# Antibody Fv replacements at an ArsR family regulator

Target, an ArsR family transcriptional regulator from Nitrososphaerota: MSANHGQLVFTRFNHTEIAILTLLVKKSLHVRALRRELADNGAVSKHLKHLEELDLIKREKIKGRIINILTPKGRQVAKTFKILVV

Starting Fv: VH: QVQLVQSGAEVKKPGSSVKVSCKASGYTFKNHLTHWVRQAPGQGLEWIGYIFALINSIEYNQKFKDKATITADESTNTAYMELSSLRSEDTAVYYCARLDLDVAYWGQGTLVTVSS VL: DIQMTQSPSTLSASVGDRVTITCSASSSKGLLHWYQQKPGKAPKLLIYTASNLASGVPARFSGSGSGTEFTLTISSLQPDDFATYYCHQWGLYSSTFGQGTKVEVK

Computed backbone of the complex, before any changes:
Amino acid sequence: MSANHGQLVFTRFNHTEIAILTLLVKKSLHVRALRRELADNGAVSKHLKHLEELDLIKREKIKGRIINILTPKGRQVAKTFKILVV
Amino acid sequence: QVQLVQSGAEVKKPGSSVKVSCKASGYTFKNHLTHWVRQAPGQGLEWIGYIFALINSIEYNQKFKDKATITADESTNTAYMELSSLRSEDTAVYYCARLDLDVAYWGQGTLVTVSS
Amino acid sequence: DIQMTQSPSTLSASVGDRVTITCSASSSKGLLHWYQQKPGKAPKLLIYTASNLASGVPARFSGSGSGTEFTLTISSLQPDDFATYYCHQWGLYSSTFGQGTKVEVK
Repeated sequence: MSANHGQLVFTRFNHTEIAILTLLVKKSLHVRALRRELADNGAVSKHLKHLEELDLIKREKIKGRIINILTPKGRQVAKTFKILVV
Repeated sequence: QVQLVQSGAEVKKPGSSVKVSCKASGYTFKNHLTHWVRQAPGQGLEWIGYIFALINSIEYNQKFKDKATITADESTNTAYMELSSLRSEDTAVYYCARLDLDVAYWGQGTLVTVSS
Repeated sequence: DIQMTQSPSTLSASVGDRVTITCSASSSKGLLHWYQQKPGKAPKLLIYTASNLASGVPARFSGSGSGTEFTLTISSLQPDDFATYYCHQWGLYSSTFGQGTKVEVK
């Protein structure tokens, strides 16, 4: 049972997901580039899946590679949470 | 032009609940965090939590997790905070606020008085 | 988990004085802001991100510091500056105000 009183569904980002969104504001990236930039290999694919489920990124095949691209909603979330990232 | 207008003062008995509203205008409500902050008489500011309606993200100060419930209605650009199981120490002015990086907008405050 | 301690709690000053208020955080995580509040009014943002002056705030206000130690300075106190000042640190999951510093007429 969640202690947040957010009944049924709520969304919580961790620092890695905010960092992913921040990197993607600068440039659309393949998952391997994200792992290099974050120095965190363990959970990046799970975070990308979660961000995609929230419609904050989309994934497109470009020249045989799957590239992660911010949606307009994802750009707004990144902008809004930028004030919370040090 | 940005405004946050809160519901009026409330007098409540211990054990009851209260729901405070905060109507936003002059901006795209769902794109910003709406915070709730309280101030007991003669005391400092205490953060309660925020809601980010665009993604239905809600965060609470741990002190208020079992006391406060924050919701929003995007169709009316209104945030709500409900306080349950009211006690005398919950007597305070309750503010809603949009707190951006470089600008802050506050509602006028809602006095909630809890007394027998 | 963040604790914010302001010093002093109350400060008596005269118009024209240089006023300095300090804020110590138990953690360096988060952004630090300064607010002014007058009785019966909502807080007003003065300084954002430690040292940036908010729009419409007089130039006599300044902020400095980093990490866990921060300072608000009023270079020459004016009658409109008698108020209570709060530091505020917040991050992704938490927000904490200092206990406040009341600046009052000497």

The starting Fv covered two stretches of the target. One ran from Thr11 to Ile18; the other was a largely hydrophobic helix bearing Val77, Thr80, Phe81, Ile83 and Leu84, with Val86 just beyond it. All structures and binding outcomes here were computed, and none was tested experimentally.

Each mutant was built from and compared with the template, the best design up to that point. Residues are numbered sequentially along each chain, not by an antibody scheme.

## 1. Heavy-chain position 101

With arginine in place of heavy-chain Leu101, in CDR-H3, predicted binding was weaker. Arginine kept leucine's contact with target Ile83 and added a hydrogen bond to its backbone. However, the pose shifted, and contacts with target Gln76, Thr80 and Ile18 were lost elsewhere, probably outweighing the new bond.

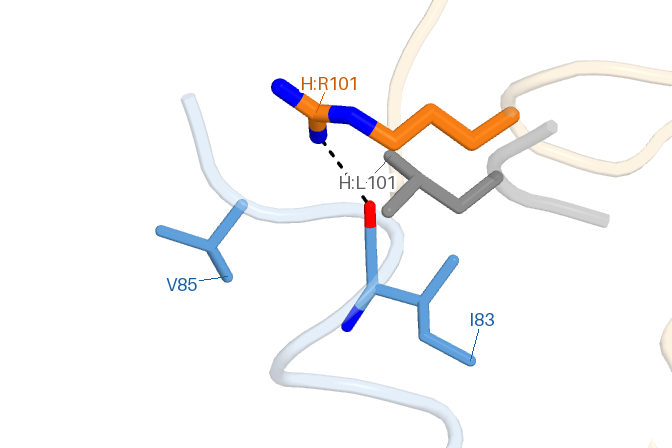
Arginine (orange) in place of heavy-chain Leu101 (gray), with target Ile83 and Val85 (blue). Dashes in these pictures mark polar contacts in a single prediction; the text counts only contacts that most of the models share.

## 2. Heavy-chain 52 and light-chain 93

Histidine in place of heavy-chain Phe52, together with leucine in place of light-chain Tyr93, made predicted binding far weaker. Phe52 had rested against target Val77, Thr80 and Phe81, while Tyr93 had contacted target Arg12 and Phe13 and hydrogen-bonded to the nearby backbone. The mutant could not be placed reliably on the target, and neither replacement could be blamed individually.

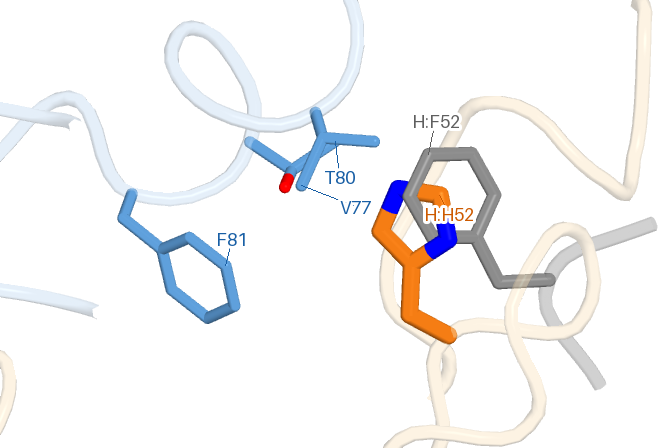
Histidine in place of heavy-chain Phe52, with target Val77, Thr80 and Phe81.

## 3. Light-chain position 31

Arginine in place of light-chain Leu31, in CDR-L1, gave stronger predicted binding. Leucine had lain against target Ile83 and Val86. Arginine retained the Val86 contact and hydrogen-bonded to the backbone of Ile83 and Val85, while heavy-chain Tyr50 gained a contact with target Leu84. Carbonyls exposed at a helix end suit arginine's donor groups, which may explain the gain. This mutant became the template.

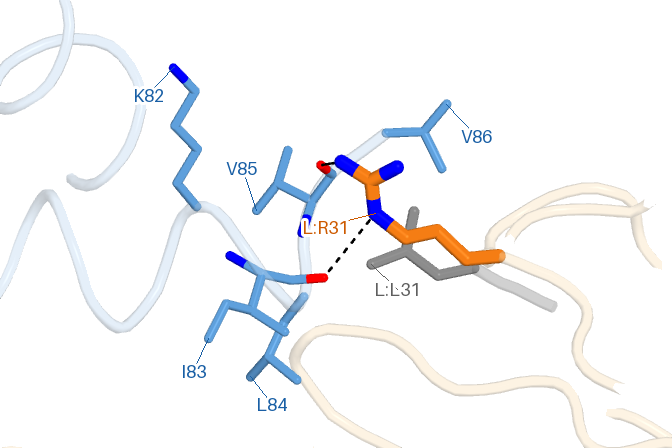
Arginine in place of light-chain Leu31, with target Lys82 through Val86.

## 4. Heavy-chain position 57

With tyrosine in place of heavy-chain Ser57, in CDR-H2, predicted binding was stronger. The template's serine had only grazed target Phe81. Tyrosine reached Arg12, Phe13 and Phe81 and hydrogen-bonded to the Phe13 backbone, although light-chain Tyr93 lost its bond to target Asn14. A ring with a polar tip seemed well matched to these aromatic residues and their neighboring backbone. Tyr57 was carried forward.

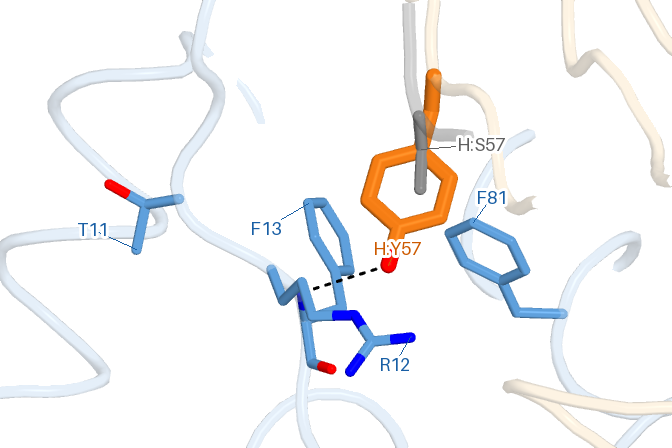
Tyrosine in place of heavy-chain Ser57, with target Thr11, Arg12, Phe13 and Phe81.

## 5. Heavy-chain 56 and light-chain 90

Serine in place of heavy-chain Asn56 and lysine in place of light-chain Trp90 left predicted binding about the same. Neither residue at 56 engaged the target consistently. Tryptophan had covered target Ile83 and Leu84, whereas lysine met only Leu84, perhaps through its aliphatic stem. The template was retained.

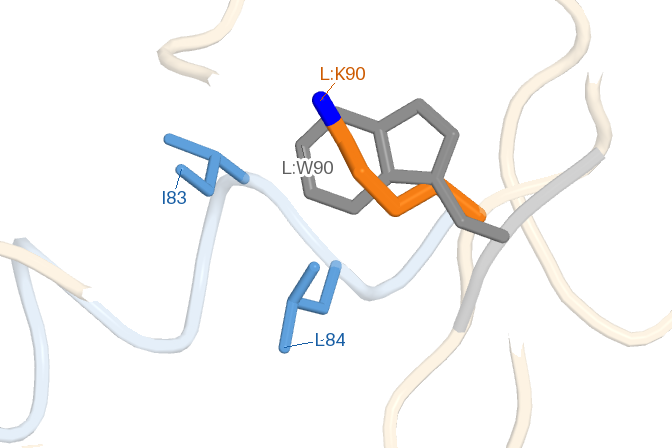
Lysine in place of light-chain Trp90, with target Ile83 and Leu84.

## 6. Heavy-chain position 58

Threonine in place of heavy-chain Ile58 made no appreciable difference to predicted binding and was not adopted. Neither side chain held a lasting contact with the target. Heavy-chain Tyr60 lost touch with target His5, apparently at little cost.

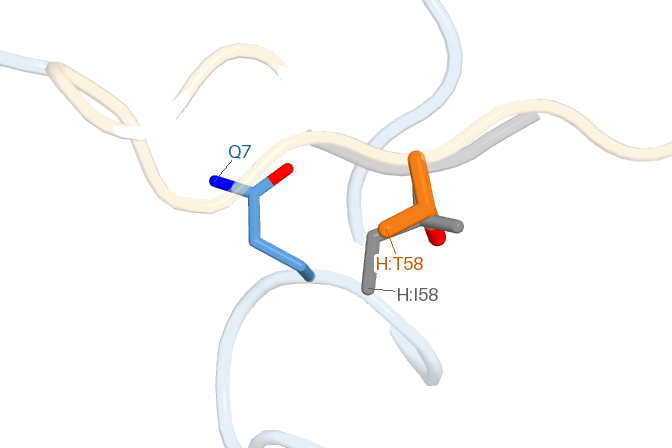
Threonine in place of heavy-chain Ile58, with target Gln7.

## 7. Heavy-chain position 56

Predicted binding was essentially unchanged with serine alone in place of heavy-chain Asn56, and the template stood. The position again stayed out of the interface. This suggested that the lysine in mutant 5 had been tolerated, rather than offset by a benefit from serine.

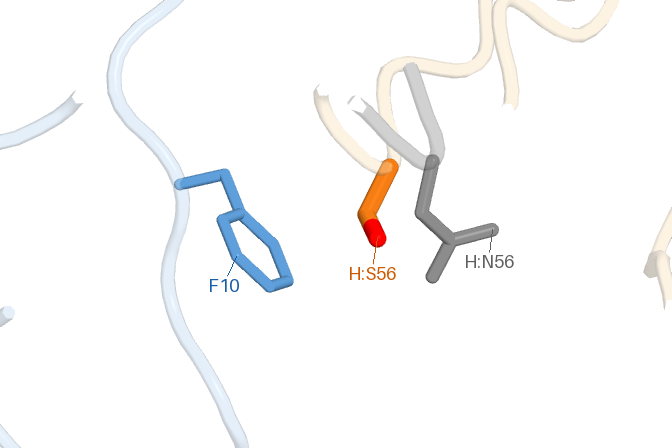
Serine in place of heavy-chain Asn56, with target Phe10.

## 8. Light-chain position 93

Asparagine in place of light-chain Tyr93, in CDR-L3, weakened predicted binding. Tyrosine had leaned on target Arg12 and Phe13 and hydrogen-bonded to the Phe13 backbone; asparagine merely brushed Phe13. Heavy-chain contacts with the target also loosened. The shorter side chain presumably lacked the ring's reach and surface.

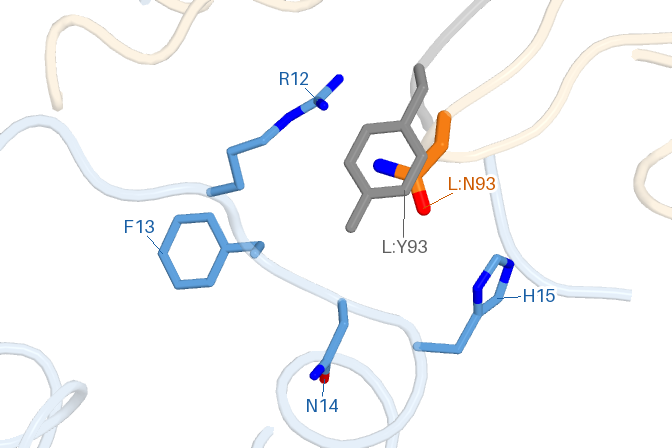
Asparagine in place of light-chain Tyr93, with target Arg12 through His15.

## 9. Heavy-chain 58 and light-chain 30

Threonine in place of heavy-chain Ile58, combined with tyrosine in place of light-chain Gly30, gave stronger predicted binding. Unlike isoleucine, Thr58 formed a backbone hydrogen bond with target Ser2. Tyr30, like glycine, made only glancing contact with target Val86.

Threonine alone had been neutral in mutant 6, which pointed to Tyr30 or the combination, but the contacts did not reveal how tyrosine might help. Both replacements entered the template.

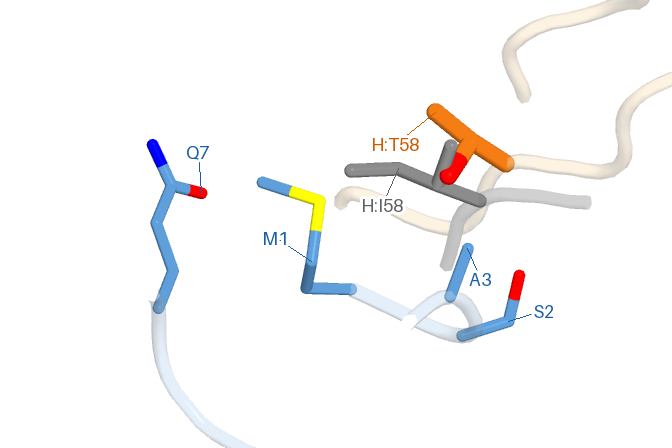
Threonine in place of heavy-chain Ile58, with target Met1, Ser2, Ala3 and Gln7.

## 10. Heavy-chain position 56

Aspartate in place of heavy-chain Asn56 left predicted binding much as it was. Like asparagine, it found no regular partner on the target, so the added charge probably had little to act on. Asn56 stayed.

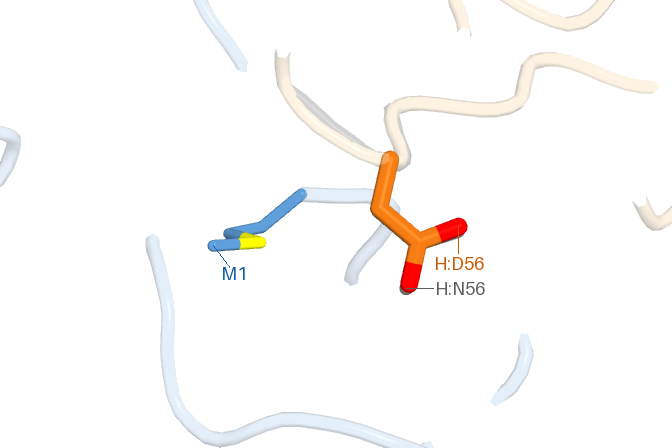
Aspartate in place of heavy-chain Asn56, with target Met1.

## 11. Heavy-chain position 57

With arginine in place of heavy-chain Tyr57, predicted binding was far weaker. Arginine still touched target Phe13 but gave up tyrosine's backbone hydrogen bond and its contacts with Ser2 and Phe81. It also brought a positive charge close to target Arg12, so repulsion probably compounded the loss of the ring.

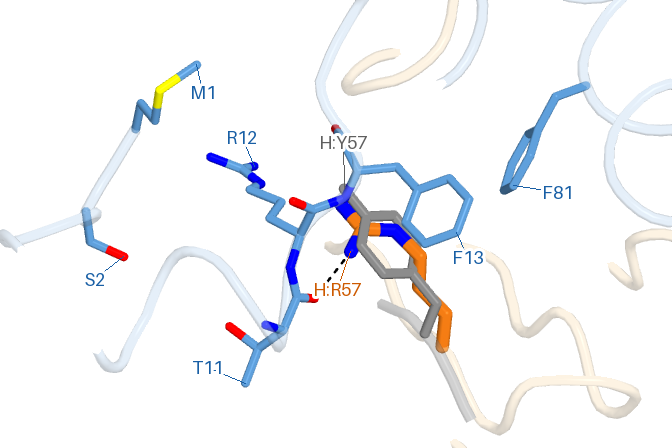
Arginine in place of heavy-chain Tyr57, with target Ser2, Arg12, Phe13 and Phe81.

## 12. Heavy-chain position 57

Serine in place of heavy-chain Tyr57 produced weaker predicted binding. It touched only target Thr11, abandoning Ser2, Phe13 and Phe81. The decline was milder than with arginine, consistent with losing the ring without adding a charge conflict.

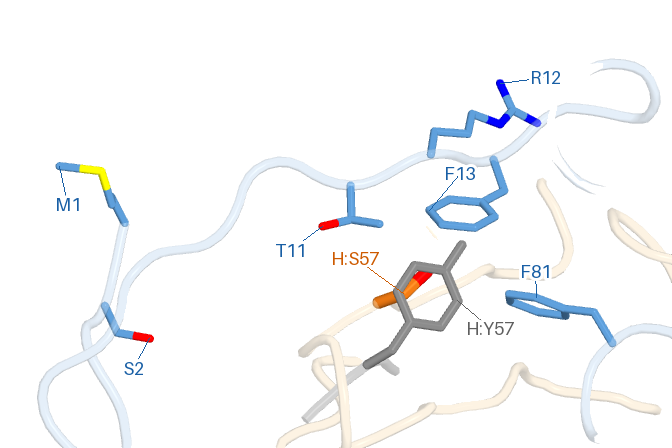
Serine in place of heavy-chain Tyr57, with target Ser2, Thr11, Phe13 and Phe81.

## 13. Heavy-chain position 58

Predicted binding held roughly level with serine in place of heavy-chain Thr58. The backbone hydrogen bond with target Ser2 gave way to faint contact with Ser2 and Ala3, suggesting that the bond had contributed little. The template kept threonine.

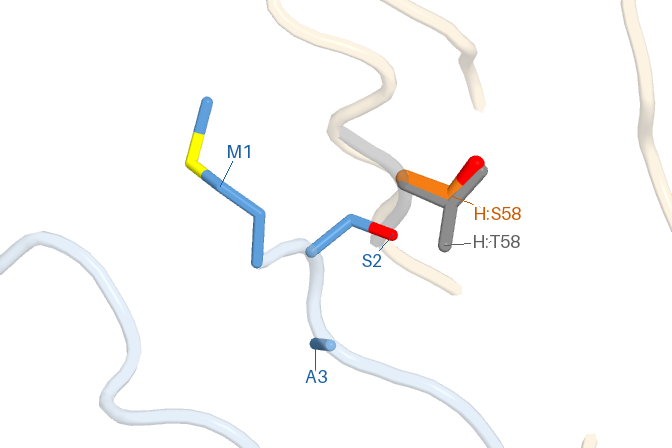
Serine in place of heavy-chain Thr58, with target Met1, Ser2 and Ala3.

## 14. Light-chain position 92

Isoleucine in place of light-chain Leu92, in CDR-L3, made predicted binding weaker. Leucine had bridged target Asn14, His15, Ile18 and Phe81. Isoleucine kept Ile18 and Phe81 and gained Leu84, but lost Asn14 and His15, and heavy-chain contacts also fell away. Branching closer to the backbone may have fitted this recess less well.

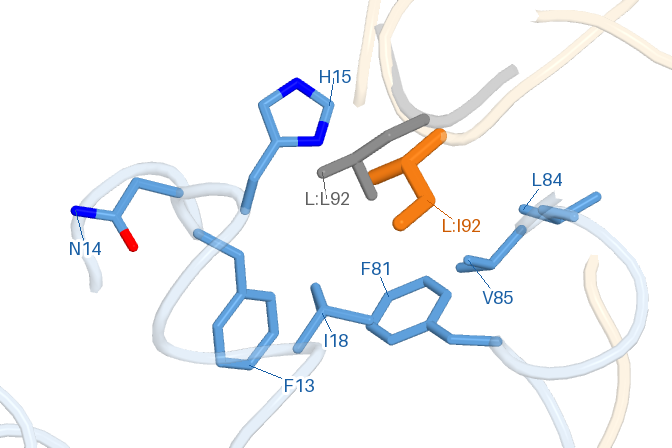
Isoleucine in place of light-chain Leu92, with target Asn14, His15, Ile18, Phe81 and Leu84.

## 15. Heavy-chain 33 and light-chain 31

Phenylalanine in place of heavy-chain Leu33 and histidine in place of light-chain Arg31 together weakened predicted binding. Phenylalanine added target Phe81 and Ile83 to leucine's contacts with Thr80 and Leu84, but heavy-chain Tyr50, Phe52 and Ile55 each lost contact with part of that helix. Histidine kept target Val86 without arginine's backbone hydrogen bonds. Crowding, the missing bonds or both could have been responsible.

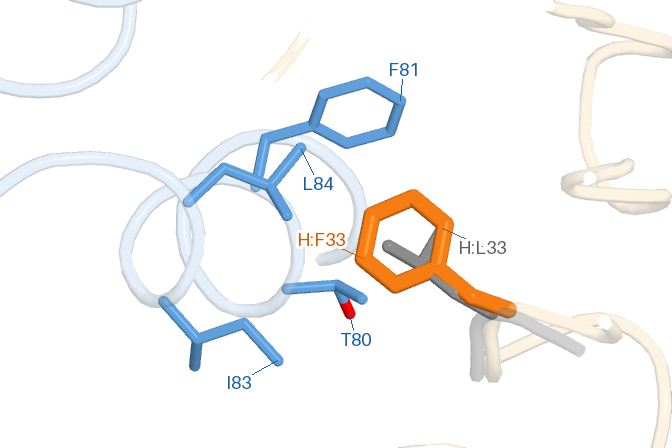
Phenylalanine in place of heavy-chain Leu33, with target Thr80, Phe81, Ile83 and Leu84.

## 16. Heavy-chain position 33

Isoleucine in place of heavy-chain Leu33, in CDR-H1, left predicted binding about level. It preserved the contacts with target Thr80 and Leu84 and added Phe81. Either aliphatic side chain appeared to suit this surface, and leucine was retained.

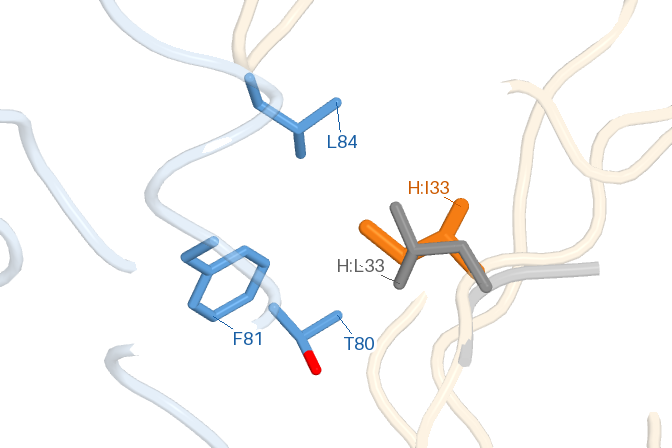
Isoleucine in place of heavy-chain Leu33, with target Thr80, Phe81 and Leu84.

## The final design

Mutant 9 was the best overall: VH: QVQLVQSGAEVKKPGSSVKVSCKASGYTFKNHLTHWVRQAPGQGLEWIGYIFALINYTEYNQKFKDKATITADESTNTAYMELSSLRSEDTAVYYCARLDLDVAYWGQGTLVTVSS VL: DIQMTQSPSTLSASVGDRVTITCSASSSKYRLHWYQQKPGKAPKLLIYTASNLASGVPARFSGSGSGTEFTLTISSLQPDDFATYYCHQWGLYSSTFGQGTKVEVK

It differed from the start by heavy-chain Tyr57 and Thr58 and light-chain Tyr30 and Arg31. Its predicted binding was far stronger than that of the starting Fv, and its interface was modelled with confidence.

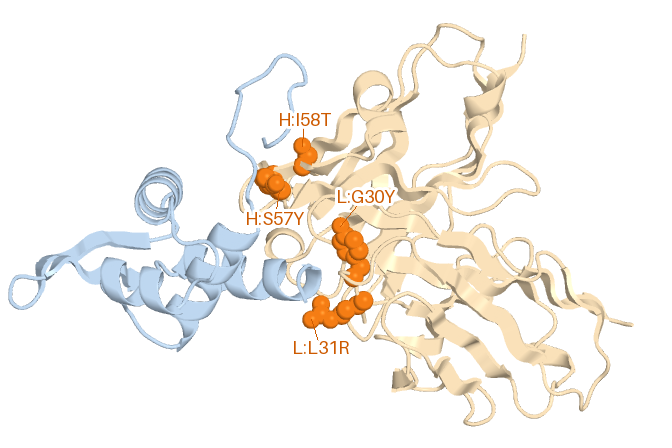
The final complex, with the target pale blue, the Fv pale orange and the side chains that differ from the start as orange spheres.

## What the target wants

The predictions favored hydrophobic cover for the target helix, supplied by heavy-chain Leu33 (or isoleucine), Phe52, Leu54, Ile55 and Leu101, with light-chain Leu92 bridging to target His15 and Ile18. They favored tyrosines at heavy-chain 57 and light-chain 93, each lying against target Phe13 and hydrogen-bonding to its backbone. Arginine at light-chain 31 suited the backbone at the helix end, while heavy-chain Glu59 paired with target Arg12, a salt bridge that was never varied.

Heavy-chain 56 and 58 tolerated the polar residues tried, and light-chain 90 tolerated lysine. Light-chain Tyr30 was favored only as part of a pair. The predictions argued against small side chains at the tyrosines flanking Phe13, isoleucine at light-chain 92, arginine at heavy-chain 101 and, especially, a positive charge at heavy-chain 57 beside target Arg12.